The target is the nitrite reductase (NAD(P)H) small subunit.

Target sequence: MLEDVCSLEELAEGRPTVVKLKGREIAIIRWRDEVHAVRNICPHQTQSFSCANVRPNFTAGHVGGLAVDVADPVMVCPVHTWSFHLKTGRCTVDESLRIRRYETVVQDGRLLIDVSS

Starting binder sequence: QEYNIEDIIKKLKGPDKEAKKYIRELIKLYRKLQRMAKNKKPSPKKIRRLEKKAARILNKLFDSQPGIDEDVLEKVMEKIVERLNKILKKLKKQ

Predicted structure:
Amino acid sequence: MLEDVCSLEELAEGRPTVVKLKGREIAIIRWRDEVHAVRNICPHQTQSFSCANVRPNFTAGHVGGLAVDVADPVMVCPVHTWSFHLKTGRCTVDESLRIRRYETVVQDGRLLIDVSS
Amino acid sequence: QEYNIEDIIKKLKGPDKEAKKYIRELIKLYRKLQRMAKNKKPSPKKIRRLEKKAARILNKLFDSQPGIDEDVLEKVMEKIVERLNKILKKLKKQ
Repeated sequence: MLEDVCSLEELAEGRPTVVKLKGREIAIIRWRDEVHAVRNICPHQTQSFSCANVRPNFTAGHVGGLAVDVADPVMVCPVHTWSFHLKTGRCTVDESLRIRRYETVVQDGRLLIDVSS
Repeated sequence: QEYNIEDIIKKLKGPDKEAKKYIRELIKLYRKLQRMAKNKKPSPKKIRRLEKKAARILNKLFDSQPGIDEDVLEKVMEKIVERLNKILKKLKKQ
């Protein structure tokens, strides 16, 4: 069910950490007070996210001006620069594309991941 | 006196041509917004297009800064967004 992966202190802020769990590569991203786990394959071109950049997503705001939601980071594919919301897995420019997300639990400073989720 | 936003934008240079490209694009956009605020009010559609362009440039510039402390970079980018929003607000006034 839940697999013990690593301590939170092993995770760099805003940088993917790639691990292998139950035969699958998983990219782990620590962002502020959250941890995201996704399958380490970009759905567009099957590229690894190991060198992906993680950032806030800047937009033209709904009521005008520039907006940024620091609580909704995107991960940017290093090859084709498509970006994916880490909270939902959805691609910012093609709603039909999603990255597979896994449930994470933080317990006693350890990261646990449910690879069956 | 307030800080010069162009100097702040120039602090975001990375070691490569990509960062320099988007720094130049952002400064060019900022100067264009200043001229428009001085001369005549653009249409709402033009303002919206410039807002979208600014967001795209900021995302690209942020992408060109791998390895920098994310909190530091974010705070610098927030100052840039704040200043751009001030001038965009002026463009929308009657």

All structures and binding effects described here come from computation, not measurement.

Round 1 tries Glu51Arg on the starting binder, the first baseline. In helix 3, Glu51 rests against target Gly64 and Gly65 and hydrogen-bonds to the Gly65 backbone. Does the replacement make the binder less effective?

Prediction: Yes, far less effective. No reliable bound structure emerges. A long, positive side chain may fit poorly against this glycine-rich loop. The baseline stays.

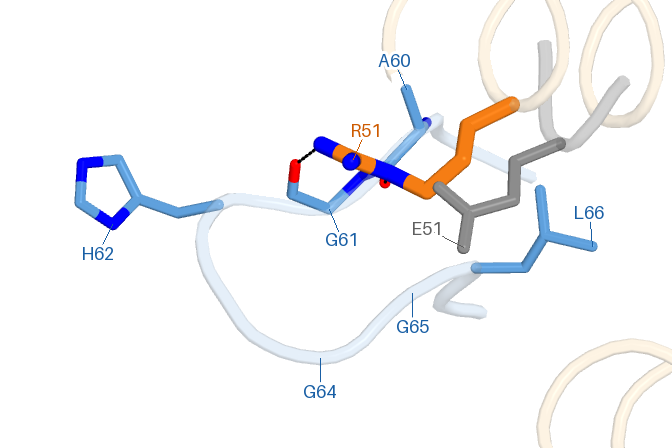
Glu51Arg beside target Gly64, Gly65 and Leu66, with the old side chain gray, the new one orange and target residues blue. These views use one predicted model apiece and draw its polar contacts as dashes; the text goes by what most predictions agree on, which may be fewer bonds.

Round 2 tries Glu70Pro/Met77Phe in helix 4. Glu70 touches target Trp31 and sits near the like-charged Glu13, while Met77 meets target Phe58. Is this a gain or a loss for binding?

Prediction: Seemingly neither. Pro70 meets target Asn53 and Phe77 keeps the Phe58 contact. Gains and losses elsewhere may cancel, and neither replacement is kept.

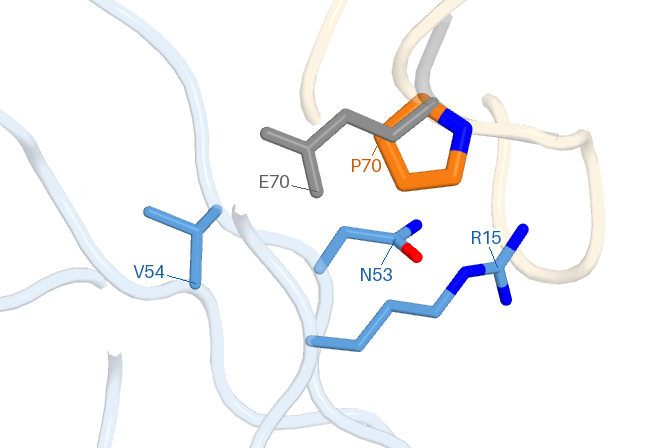
Glu70Pro near target Arg15, Asn53 and Val54, with the old binder laid onto the new pose.

Round 3 tries Asp63Tyr. Asp63, in helix 3, lies against target Arg55 and forms a salt bridge with it. What is the expected outcome relative to the baseline?

Prediction: Likely much impaired. The complex can no longer be modelled with confidence. Tyrosine removes the charge pairing and adds bulk, either of which could be responsible.

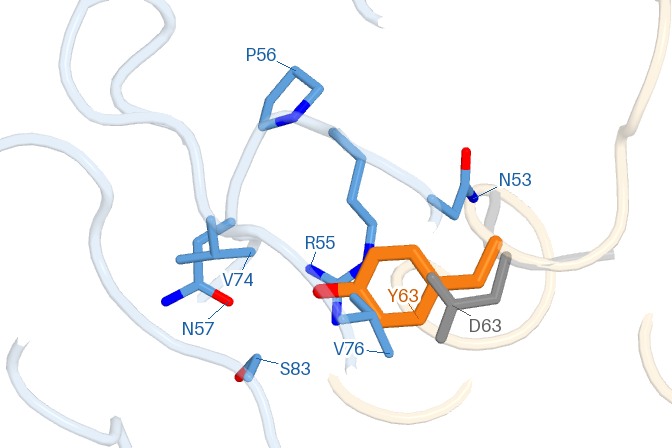
Asp63Tyr near target Asn53 and Arg55, with the variant laid onto the earlier design's pose.

Round 4 tries Glu70Trp/Lys92Ile in helix 4. Glu70 lies by target Trp31 and Glu13, and Lys92 only grazes target Val63, Gly64 and Gly65. How would you characterise the outcome?

Prediction: Impaired binding. Trp70 contacts target Glu13, Trp31 and Pro56, and Ile92 reaches Val63, while binder Glu51 rearranges and Arg48 leaves target Ala60. The contacts do not clearly explain the decline, and the pair is dropped.

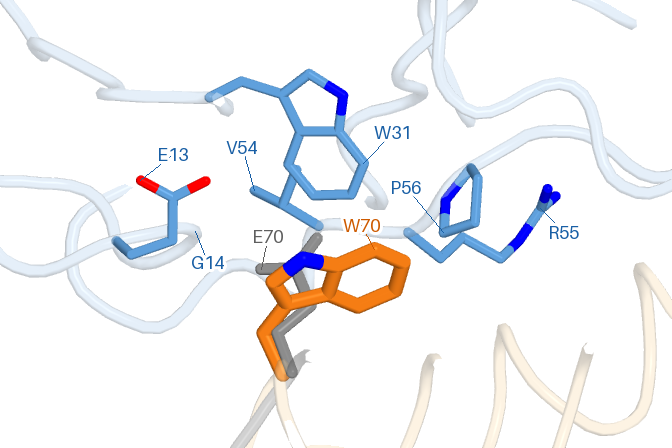
Glu70Trp among target Glu13, Trp31 and Pro56.

Round 5 tries Ala55Gly/Asn85Ser. Ala55, in helix 3, touches target Phe58 and Thr59. Asn85, in helix 4, lies against target Leu66 and hydrogen-bonds to its backbone. Before this goes on the order sheet, does it hurt binding?

Prediction: Yes, binding suffers badly, and no dependable pose is found. Glycine removes a packing surface and can loosen a helix, while serine may not reach the target backbone. Either could be the cause.

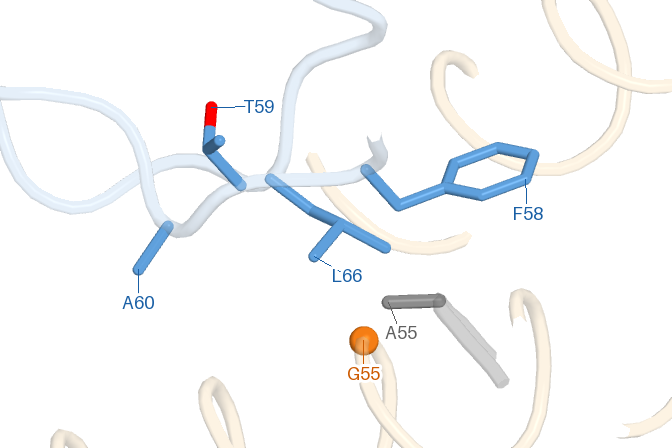
Ala55Gly beside target Phe58, Thr59, Ala60 and Leu66.

Round 6 tries Ala55Leu alone, again changing the methyl group that meets target Phe58 and Thr59. Does this variant bind less or more avidly than the baseline?

Prediction: Far less avidly. Its placement on the target becomes uncertain. Leucine is probably too long for the space here, so Ala55 stays.

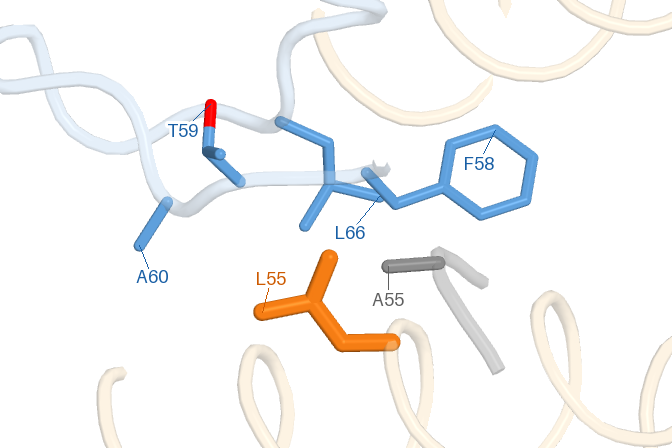
Ala55Leu beside target Phe58, Thr59, Ala60 and Leu66.

Round 7 tries Glu74Ile. Glu74, in helix 4, forms a salt bridge with target Arg32 and touches target Val70. Does the replacement make the binder less effective?

Prediction: No, more effective. Ile74 nestles against target Trp31, Pro56 and Val70. Binder Val81 and Leu88 gain contact with target Leu66, though binder Ala55 and Leu58 each lose a contact. Covering this nonpolar patch appears to be worth more than the salt bridge. Glu74Ile joins the baseline.

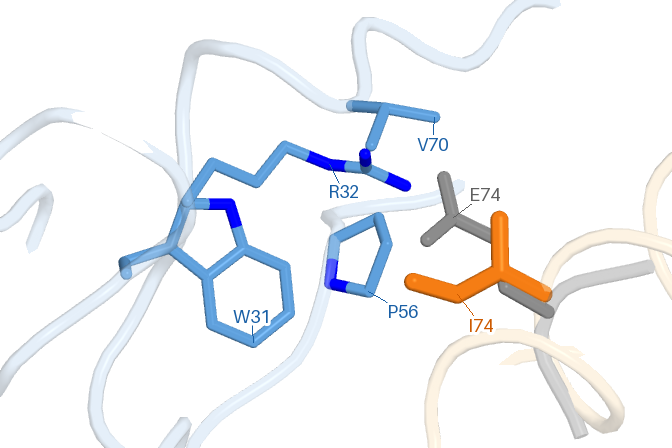
Glu74Ile among target Trp31, Arg32, Pro56 and Val70.

Round 8 tries Asn59Lys/Glu70Val. Asn59, in helix 3, touches target Arg55 and Phe58, hydrogen-bonding to the former and to the latter's backbone. Glu70 now touches target Gly14, still near Glu13. Would you call this a gain or a loss?

Prediction: Seemingly a gain. Lys59 keeps both packing contacts but loses the hydrogen bonds and brings positive charge near Arg55. Val70 settles against target Glu13 and Trp31. Exchanging an acid for a compact nonpolar group beside Glu13 plausibly helps, but the two effects cannot be separated. Both replacements are carried forward.

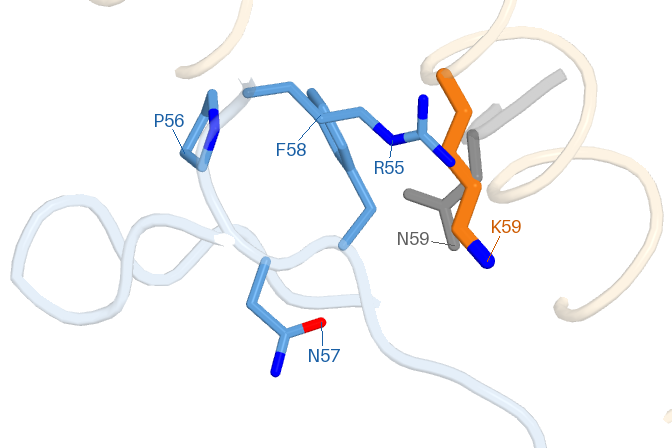
Asn59Lys beside target Arg55 and Phe58.

Round 9 tries Leu58Gln. The binder's Leu58, in helix 3, contacts target Phe58 and Leu66. What outcome is expected against the new baseline?

Prediction: Likely much impaired. Gln58 touches only Phe58, and binder Asp63 loses its hold on target Asn53. A polar amide is probably a poor match for these hydrophobic neighbours.

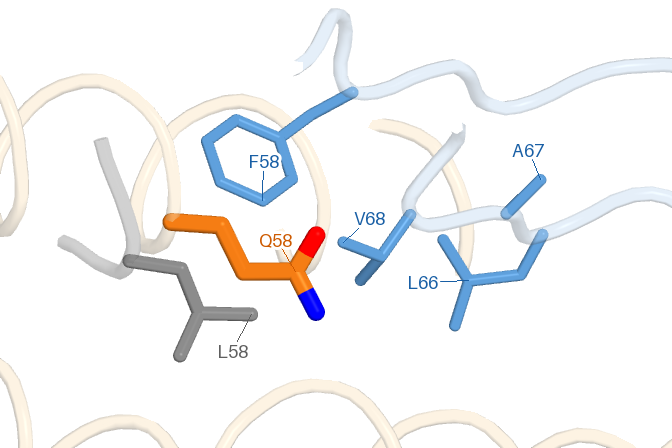
Leu58Gln near target Phe58 and Leu66.

Round 10 tries Asp63Glu/Asn85Phe. Asp63 pairs with target Arg55 and also touches and hydrogen-bonds to Asn53. Asn85 rests on target Leu66, bonded to its backbone. How does binding fare?

Prediction: Severely impaired binding, with no trustworthy model of the complex. Glutamate keeps the charge but reaches farther, and phenylalanine's ring cannot make the amide's hydrogen bond. Either change might disrupt a close polar fit.

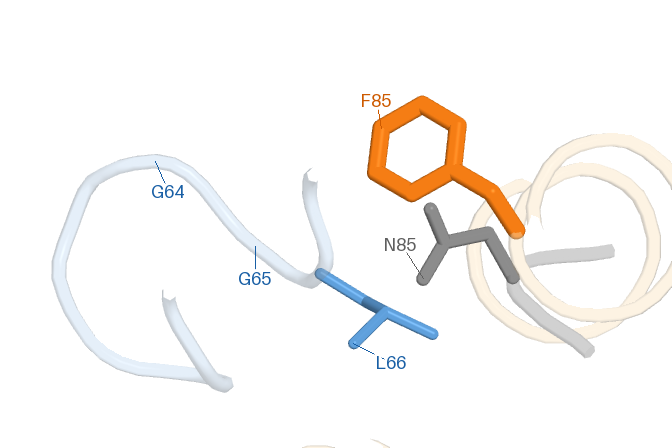
Asn85Phe beside target Gly64, Gly65 and Leu66.

Round 11 tries Lys59Trp. Lys59 lies along target Arg55 and Phe58, close to the arginine's positive charge. Before it is ordered, does this hurt binding?

Prediction: Yes, binding suffers greatly. Trp59 touches the same two residues, and binder Glu78 gains a contact with target Val68. The contacts do not account for the loss, though the rigid ring may fit less well than a slimmer side chain. Lys59 stays.

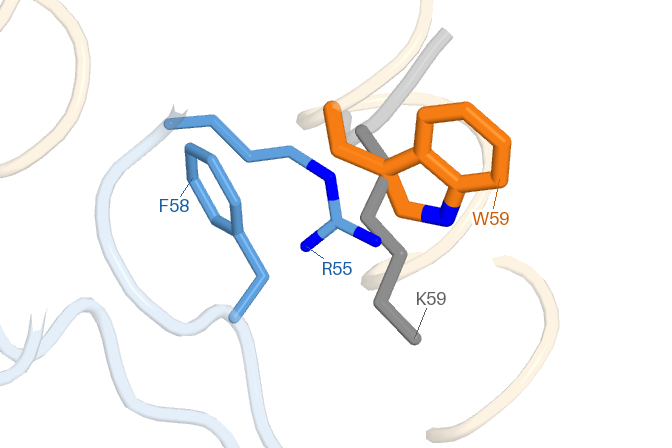
Lys59Trp beside target Arg55 and Phe58.

Round 12 tries Val81Glu. Val81, in helix 4, sits against target Leu66, Ala67 and Val68. Is binding less or more avid than with the baseline?

Prediction: Far less avid. No convincing bound arrangement is found. The likely cause is the cost of burying a charge against three nonpolar residues.

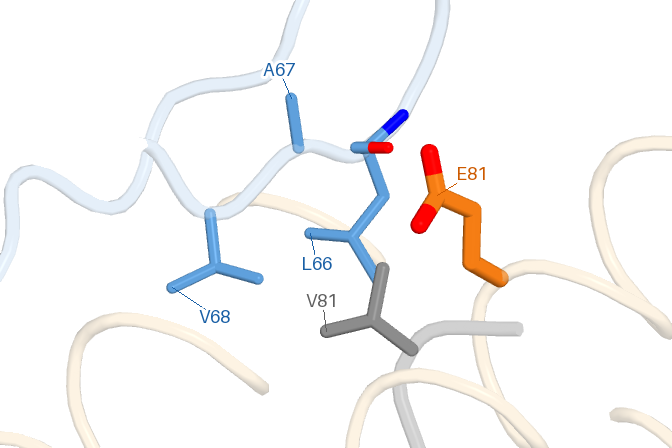
Val81Glu by target Leu66, Ala67 and Val68, with the variant laid onto the earlier design's pose.

Round 13 tries Arg48His/Ala54Asn in helix 3. Arg48 just brushes target Gly61, and Ala54 touches target Leu66. Does the pair make the binder less effective?

Prediction: Yes, much less effective. His48 finds no lasting partner and Asn54 hardly reaches Leu66. Binder Leu84 also loses Leu66, and Asp63 loses its hydrogen bond to target Asn53. Disturbed packing around Leu66 is a plausible cause, although neither replacement is tested alone.

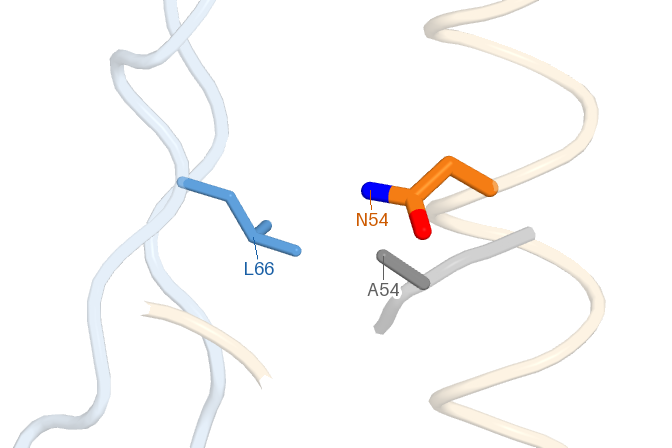
Ala54Asn beside target Leu66.

Round 14 tries Ala55Val/Phe62Trp in helix 3. Ala55 now makes only glancing contact with target Phe58, Ala60 and Leu66, while Phe62 lies on target Arg55, Pro56 and Phe58. Is this a gain or a loss, in your view?

Prediction: Seemingly a gain. Val55 fits against target Phe58, Thr59 and Ala60. Trp62 keeps phenylalanine's contacts, adds target Trp31 and hydrogen-bonds to the backbone of target Val54. Valine may fill a gap that leucine overfills, and tryptophan offers a broader ring with a hydrogen-bond donor. The credit cannot be divided, and both enter the baseline.

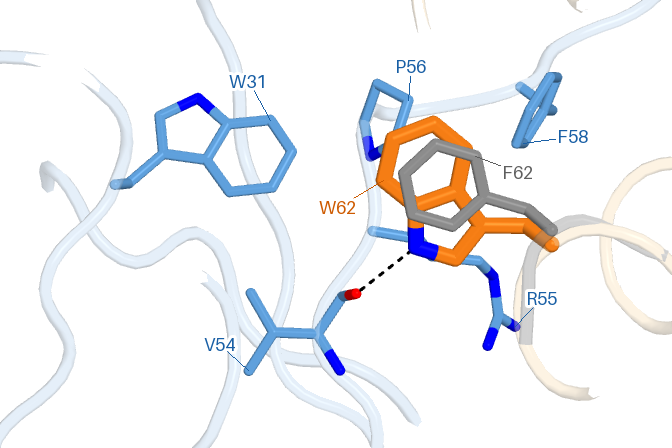
Phe62Trp among target Trp31, Val54, Arg55, Pro56 and Phe58.

Round 15 tries Glu51Asn/Leu88Phe. Glu51 in helix 3 and Leu88 in helix 4 both touch target Leu66. What is the expected result relative to the baseline?

Prediction: Likely comparable. Both new residues contact target Val63 and Leu66, and Asn51 hydrogen-bonds to the backbones of target Ala60 and His62. The extra contacts bring no clear advantage, so the baseline stands.

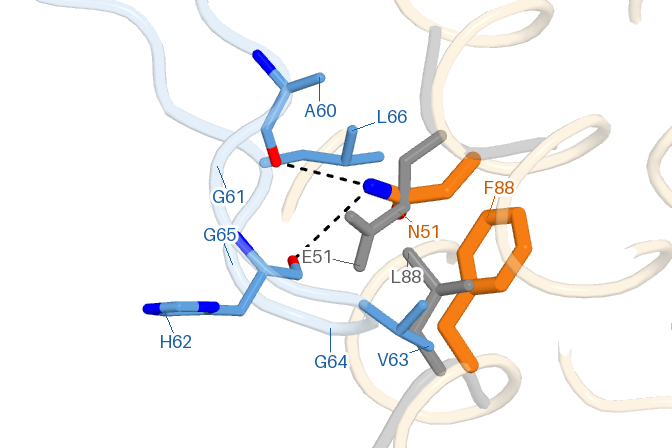
Glu51Asn/Leu88Phe beside target Ala60, His62, Val63 and Leu66.

Round 16 tries Asp69Ser. Asp69 sits in a binder loop, near the like charge of target Glu13. How would you describe the outcome?

Prediction: Essentially unchanged binding. Ser69 makes no consistent target contact, and binder Asn85 loses touch with target Gly65. Any repulsion at this edge is probably weak, and Asp69 is retained.

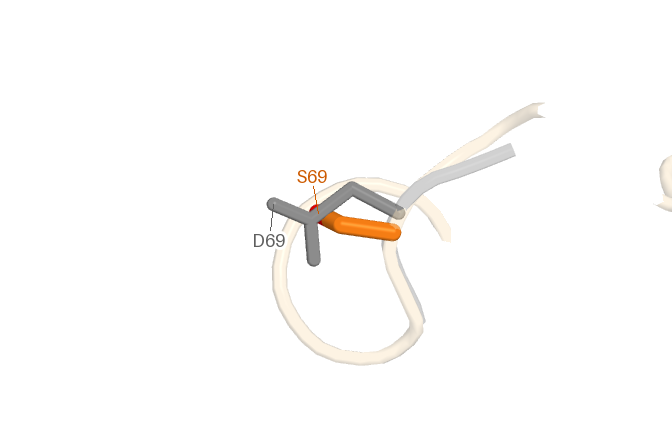
Asp69Ser, with no target residue close enough to be drawn.

Round 17 tries Trp62Asp. Trp62 covers target Trp31, Arg55, Pro56 and Phe58 and bonds to the Val54 backbone. Before this variant is ordered, does it hurt binding?

Prediction: Yes, binding suffers heavily, and the binder cannot be placed with confidence. Even with Arg55 nearby, a small acid apparently cannot stand in for a broad aromatic surface.

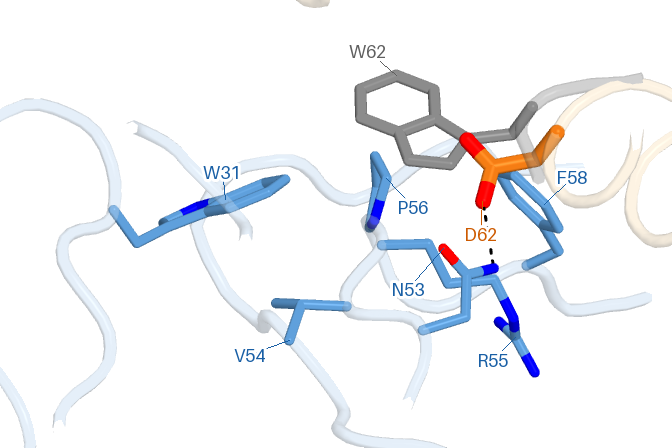
Trp62Asp among target Trp31, Val54, Arg55, Pro56 and Phe58.

The best design overall is the baseline from round 14, carrying Ala55Val/Asn59Lys/Phe62Trp/Glu70Val/Glu74Ile. It is predicted to bind far better than the starting binder, with a confidently modelled interface.

Final binder sequence: QEYNIEDIIKKLKGPDKEAKKYIRELIKLYRKLQRMAKNKKPSPKKIRRLEKKAVRILKKLWDSQPGIDVDVLIKVMEKIVERLNKILKKLKKQ

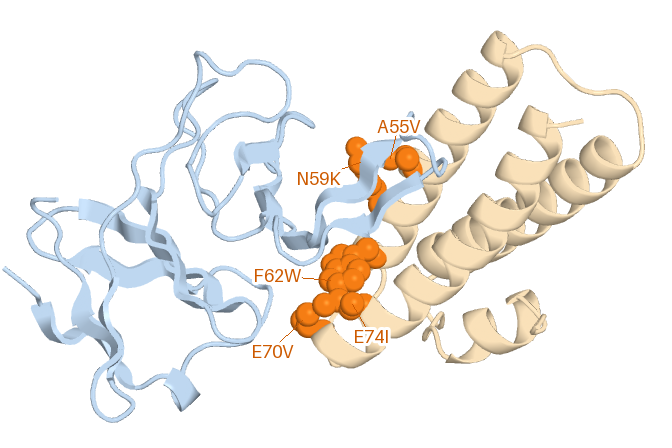
The final complex, with the target pale blue, the binder pale orange and side chains that differ from the start as orange spheres.

The predictions favor a largely nonpolar face on binder helices 3 and 4. Binder Val55, Leu58, Trp62 and Met77 gather around target Phe58, while Ala54, Val81, Leu84 and Leu88 cover target Leu66. Position 62 suits a large aromatic, position 55 a compact side chain, and positions 58 and 81 hydrophobic ones. Isoleucine at 74, near target Arg32 and Val70, is the only replacement shown to help by itself. Valine at binder position 70 and lysine at 59 are favored as a pair.

The modelled polar anchors are also worth keeping: binder Asp63 against target Arg55 and Asn53, and binder Asn85 against the target backbone at Gly64 and Leu66.

The predictions argue against arginine at binder position 51, leucine at 55, glutamine at 58, tryptophan at 59, tyrosine at 63, and acids at 62 or 81. Added contacts alone do not ensure better predicted binding; the size and polarity of each side chain appear to matter more.